# Mutating a minibinder against a bacterial phosphocarrier protein

The binder covers two helical stretches of a bacterial phosphocarrier protein and their adjoining loops. One stretch presents alanines, arginines and polar side chains, while the other displays isoleucine and methionine. All structures and outcomes here come from computation, not measurement.

Target sequence: MESRVSFLSTKMLTKEVTIINKLGLHARASAKLTRLANQFQSEVWLTRNGRKVNAKSIMGVMTLAANKGSIIEIEVAGIDEFEALQALTTLINDHFGEGE

Starting binder, 67 residues: MSIDEVLEESGLPRKIRELLKKLFKKIEKYVPSEEFFEQQMLLMVEYAKKIPNEEDAKKMIRKFINQ

Here is the predicted structure of the unmutated complex.
Amino acid sequence: MESRVSFLSTKMLTKEVTIINKLGLHARASAKLTRLANQFQSEVWLTRNGRKVNAKSIMGVMTLAANKGSIIEIEVAGIDEFEALQALTTLINDHFGEGE
Amino acid sequence: MSIDEVLEESGLPRKIRELLKKLFKKIEKYVPSEEFFEQQMLLMVEYAKKIPNEEDAKKMIRKFINQ
Repeated sequence: MESRVSFLSTKMLTKEVTIINKLGLHARASAKLTRLANQFQSEVWLTRNGRKVNAKSIMGVMTLAANKGSIIEIEVAGIDEFEALQALTTLINDHFGEGE
Repeated sequence: MSIDEVLEESGLPRKIRELLKKLFKKIEKYVPSEEFFEQQMLLMVEYAKKIPNEEDAKKMIRKFINQ
């Protein structure tokens, strides 16, 4: 049985990701992240430099001020948490589709 | 609810509402769904209400407008 920390307190699936798109979490990228997060029943939280925000709020996500190279922690919890984490990670690693 | 309706019902100070209107119009172009946009406007109002210092709220909203 692994994940002793998971059993003790968090109840959240977590992953660190690096922001790799040129403009970072500016308004357009933040809106895309928020739209995607809102497709899931799970709670989704992002943390950067001790600031934790609701990923389902465009304004919240923008307050992270995450530039290219920033490391953020994604925390998800809910019935669709694995799907949510996978989708959000894919969007971030695809540069928020900004090569489109 | 329209942008003006959300802001008029918000209870926020006039200067904050004026800045939020600019931010709402900026965000609107990136949001394809009216329902999602309304949800975001309401969340932004609630976020602004939680900032106790009006000058700090203005600074933050201006930053977002200029991103």

Initially, binder helix 2 meets target A27, R28 and I58. Helix 3 reaches from target T34, R35 and N38 to the K56–T63 stretch, and helix 4 lies against target M59, M62 and T63.

## Q39Y/M44D

Q: How does Q39Y/M44D, in helix 3, compare with the start?

A: Predicted binding is weaker. Binder Q39 originally hydrogen-bonds to target N38, and M44 rests against target I58 and M59. The candidate cannot be placed reliably. A charge beside nonpolar residues may be costly, but either mutation could be responsible.

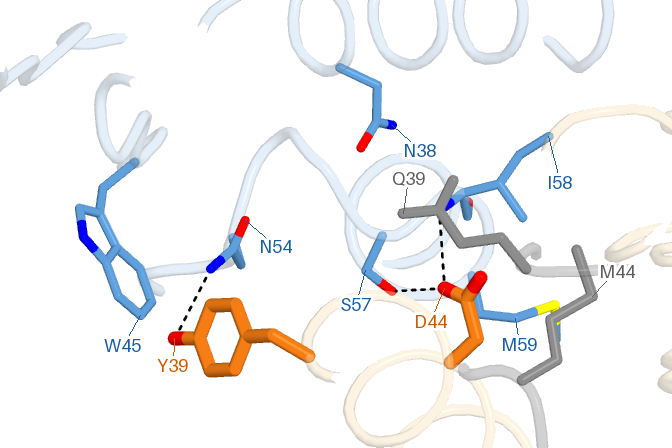
Q39Y/M44D with target residues including N38, I58 and M59, showing old side chains in gray, new ones in orange and target residues in blue. Dashes in these pictures mark polar contacts in a single prediction; the description keeps to bonds found in a majority of the models.

## M44Q

Q: What happens with the single mutation M44Q?

A: It scores below the start. Methionine's contacts with target I58 and M59 give way to an uncertain binding arrangement. Glutamine is similar in length, so its polar tip probably reaches a surface that suits it poorly.

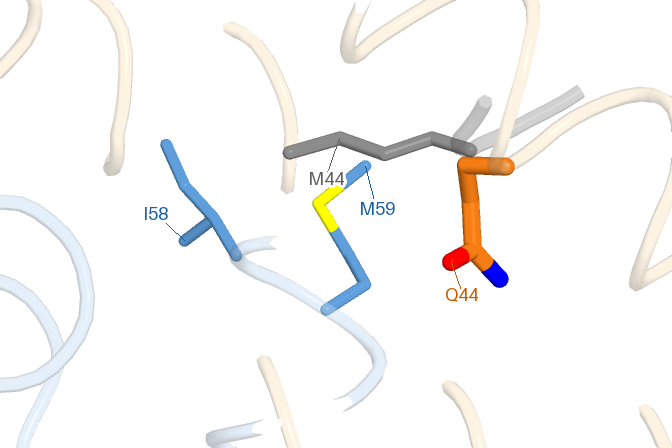
M44Q beside target I58 and M59.

## M44E

Q: How does M44E fare at the same position?

A: Predicted binding is far weaker, and no dependable complex emerges. Glutamate would put a charge where methionine meets target I58 and M59, and neither side chain is likely to compensate for the water it must shed.

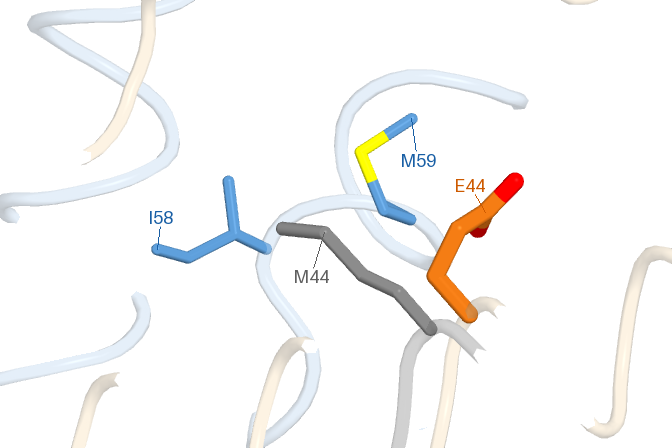
M44E with target I58 and M59.

## Y47L

Q: What follows from Y47L, farther along helix 3?

A: The modelled interface deteriorates sharply. Binder Y47 covers target M59, G60 and T63, whereas leucine leaves the binder's placement unresolved. With these neighbours, the smaller side chain may cover too little. The start remains the best design so far.

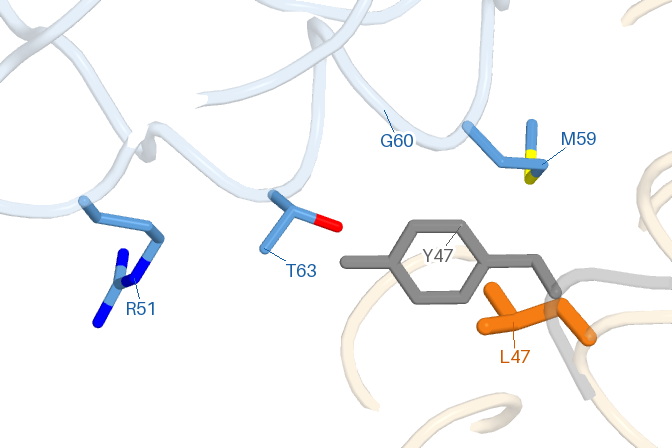
Y47L with target R51, M59, G60 and T63.

## S33D

Q: What does S33D do in the loop before helix 3?

A: It is predicted to improve binding and is carried forward. Neither serine nor aspartate touches the target consistently, so contacts do not explain the gain. Aspartate might stabilize the start of the helix or complement the target's arginines from a distance.

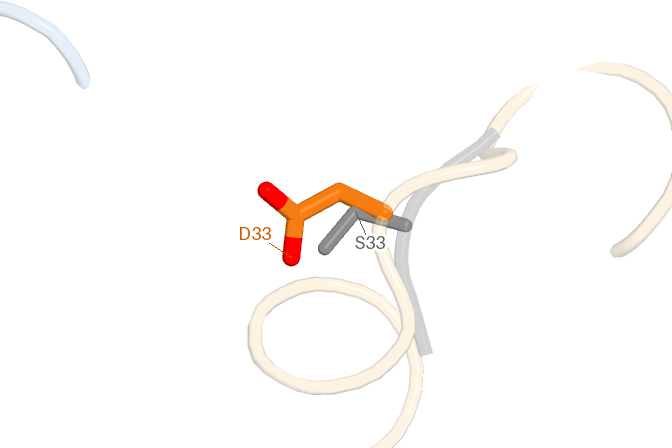
S33D, with no target residue near enough to show.

## L23K/V31E

Q: With D33 in place, what is the effect of L23K/V31E?

A: The candidate scores far below the best design so far. Binder L23, in helix 2, grazes target M59, and loop residue V31 lightly touches target A31, R35 and I58. With both charged, the model finds no trustworthy fit. Either mutation might disturb nonpolar packing at the interface or within the binder.

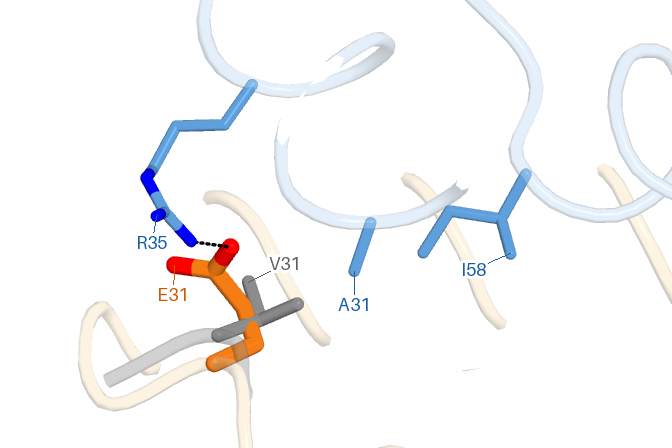
V31E with target A31, R35 and I58.

## F64L

Q: How does the interface respond to F64L in helix 4?

A: Predicted binding is much stronger, and F64L joins S33D. Leucine meets the same target residues as phenylalanine: M59, M62 and T63. Elsewhere, binder L23 settles against target M59, I27 reaches target M62, and Q67 hydrogen-bonds to the M62 backbone, although binder M44 loses target I58. Removing the ring may let the surrounding helices sit closer.

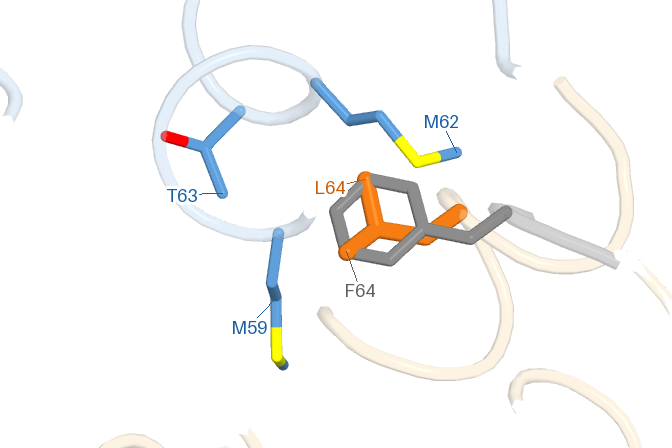
F64L against target M59, M62 and T63.

## L43F/Q67G

Q: What comes of L43F/Q67G, in helix 3 and at the C-terminus?

A: The pair is predicted to impair binding severely. Binder F43 retains leucine's contact with target S57, but G67 loses the hydrogen bond to the target M62 backbone and only brushes H26. Binder L23 and I27 also lose their packing against target M59 and M62, respectively. Added bulk and the lost bond are both plausible causes.

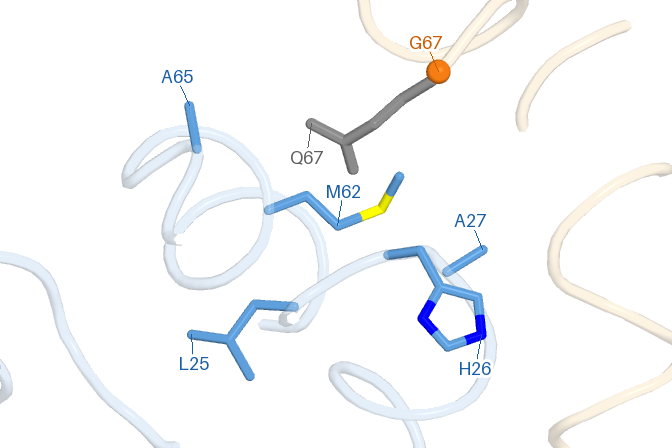
Q67G with target L25, H26, A27, M62 and A65.

## M44S/Y47L

Q: How does M44S/Y47L perform when added to S33D/F64L?

A: The modelled interface improves, and both mutations are kept. Both positions still touch target M59. Position 47 gives up target T63 and the hydrogen bond that tyrosine makes to target R51 in this background, while binder L20 gains target M59 and L23 gains target M62.

Smaller side chains on helix 3 may let helix 2 approach. Y47L alone scores far below the start, so its effect appears to depend on context, perhaps on S44 or L64.

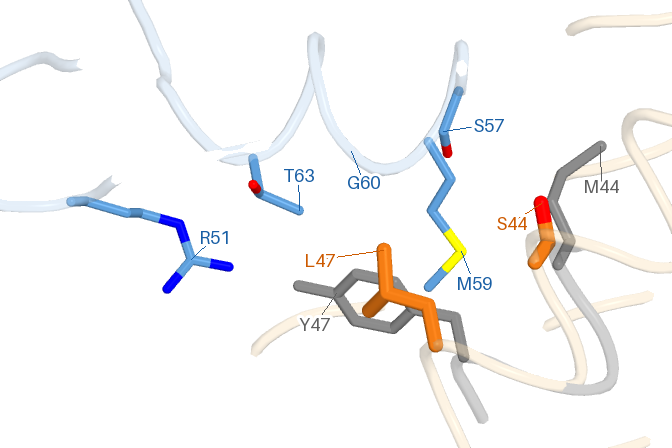
M44S/Y47L with target R51, S57, M59, G60 and T63.

## K63E

Q: What does the charge reversal K63E do in helix 4?

A: Predicted binding is essentially unchanged. Neither side chain makes lasting contact with the target, which is consistent with a position that accepts either charge. The binder keeps K63.

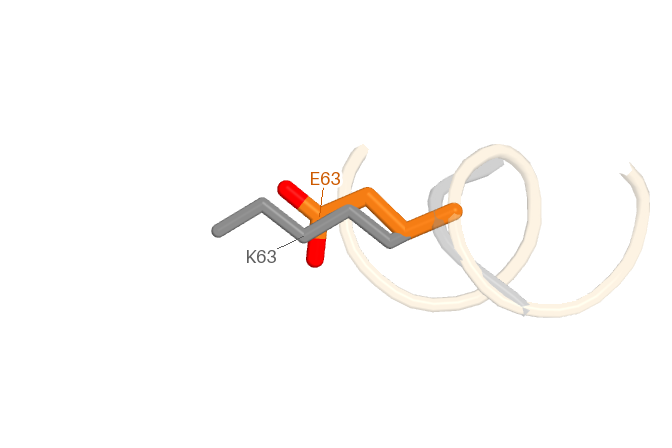
K63E, with no target residue within drawing range.

## Q39N/L43N

Q: Where does Q39N/L43N, in helix 3, stand?

A: It scores about level with the best design so far and is not adopted. Binder position 39 loses what is by now a faint contact with target N38. N43 hydrogen-bonds to target S57 in place of leucine's packing, and binder L64 loses target M59. These changes may offset one another.

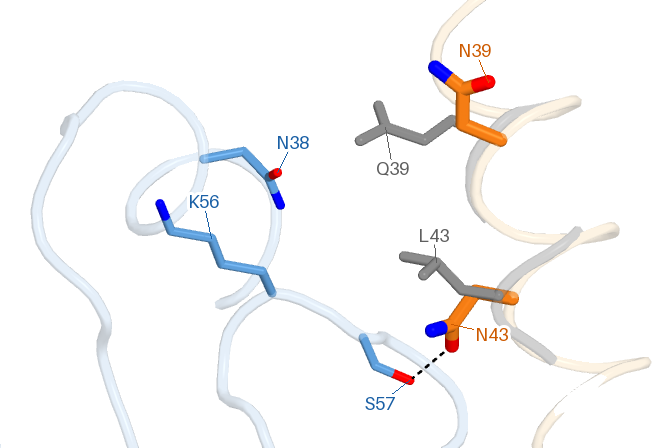
Q39N/L43N with target N38, K56 and S57.

## S44I/L47Y

Q: What is the result of S44I/L47Y?

A: Predicted binding is much weaker. Both positions still meet target M59, but binder L20 loses that residue, and L23 loses both target M59 and M62. The bulkier pair seems to hold helix 2 away, though the two mutations' effects cannot be separated.

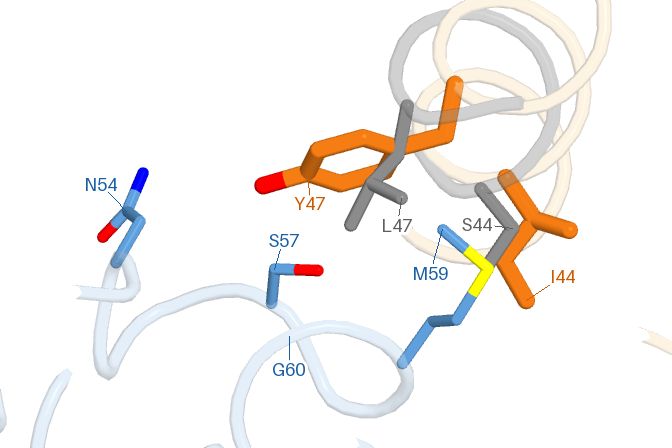
S44I/L47Y with target N54, S57, M59 and G60.

## Q67D

Q: How does Q67D fare at the binder's C-terminus?

A: The modelled interface scores about the same, and Q67 stays. Aspartate gives up the hydrogen bond to the target M62 backbone and merely skims H26. That bond therefore looks dispensable, and its loss alone is unlikely to explain the L43F/Q67G result.

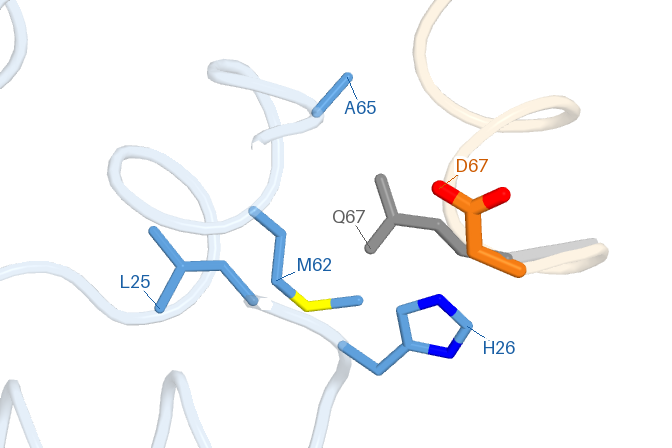
Q67D with target L25, H26, M62 and A65.

## S44W

Q: What does S44W do on its own?

A: It is predicted to impair binding greatly. Tryptophan touches target M59, as serine does, and binder F24 gains contact there too. However, binder L20 and L47 lose target M59, and L23 loses target M62. The large ring probably crowds out the leucines that otherwise surround these methionines.

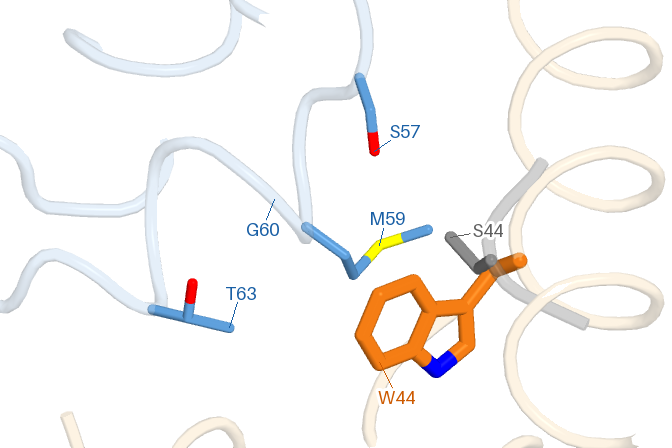
S44W with target S57, M59, G60 and T63.

## P32E/Q40A

Q: How does P32E/Q40A, spanning a loop and helix 3, compare?

A: The modelled interface deteriorates greatly. Binder position 32 has only marginal contact with target R35 before and after. Binder Q40 hydrogen-bonds to the backbone of target K56 and I58 and lies against I58, whereas alanine just grazes I58. Binder L20 and L23 also lose target M59 and M62, respectively. The missing hydrogen bonds are a likely cause, but replacing proline could also alter the loop.

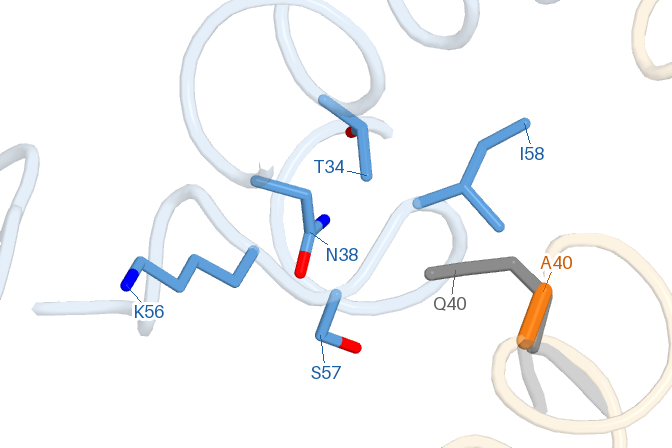
Q40A with target T34, N38, K56, S57 and I58.

## M60I

Q: What is the effect of M60I in helix 4?

A: Predicted binding holds about steady, and M60 is retained. Binder M60 lies against target M59 and T63, while isoleucine scarcely reaches T63. The longer side chain's contacts appear not to be essential.

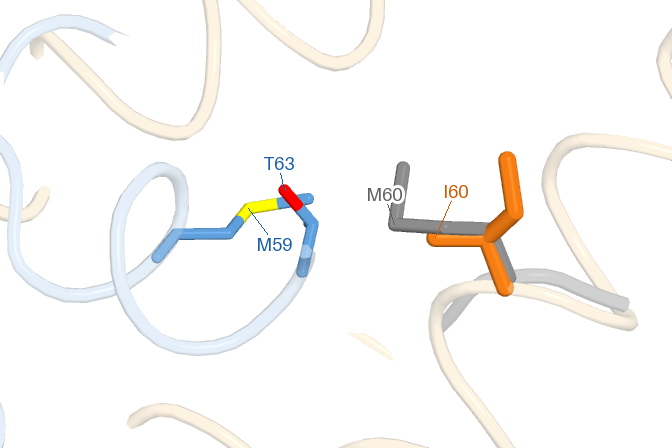
M60I with target M59 and T63.

## V31Y

Q: How does V31Y perform in the loop after helix 2?

A: It scores below the best design so far. Tyrosine turns valine's glancing contacts with target A31 and I58 into closer packing, and binder Y30 gains target A31. These added contacts do not explain the decline, though accommodating the ring may strain the loop.

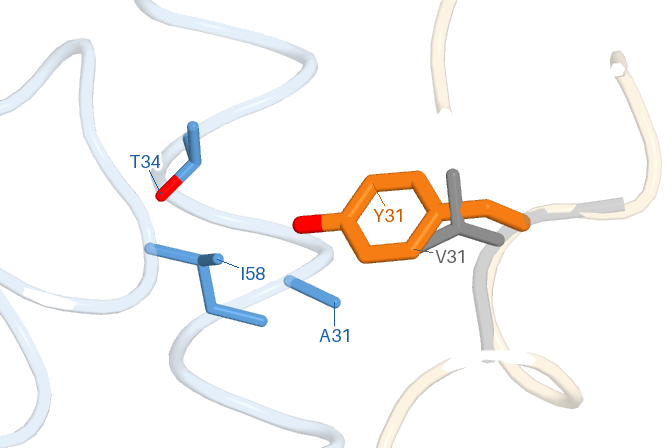
V31Y with target A31, T34 and I58.

## S33D/M44S/Y47L/F64L

The best design overall carries S33D/M44S/Y47L/F64L. It scores far above the start, and its interface is predicted with confidence.

Final sequence: MSIDEVLEESGLPRKIRELLKKLFKKIEKYVPDEEFFEQQMLLSVELAKKIPNEEDAKKMIRKLINQ

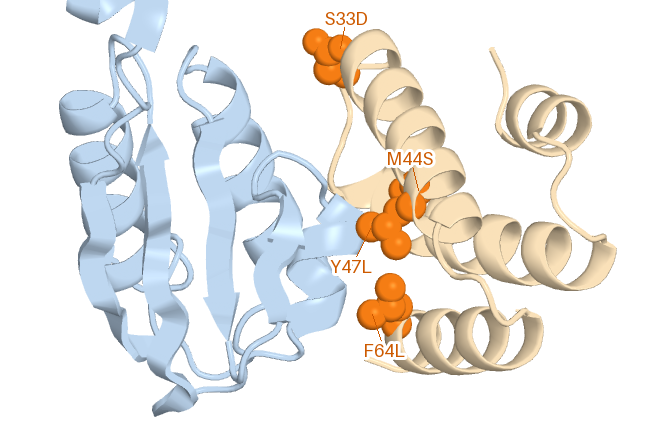
The final complex, with the target pale blue, the binder pale orange and side chains that differ from the start as orange spheres.

## What this target wants from a binder

The predictions favor aliphatic side chains around target M59, M62 and T63, supplied by binder L20, L23, L47 and L64. Leucine in place of phenylalanine at 64 is the clearest single gain. L47 is favored in the company of L64 and a small, uncharged S44.

Binder Q40 appears to be a polar anchor, with an amide that reaches the backbone of target K56 and I58. Nonpolar I27 covers target I58, aromatic Y30 covers target A27 and R28, and F36 covers target T34, R35 and N38, although no candidate tests alternatives to these three. Aspartate is favored at binder position 33, while 60, 63 and 67 tolerate the single mutations tried.

The predictions argue against acidic, long polar or very bulky side chains at binder position 44, tyrosine at 31, and charging 23 and 31 together. Added bulk is disfavored where it costs helix 2 its contact with the target's methionines.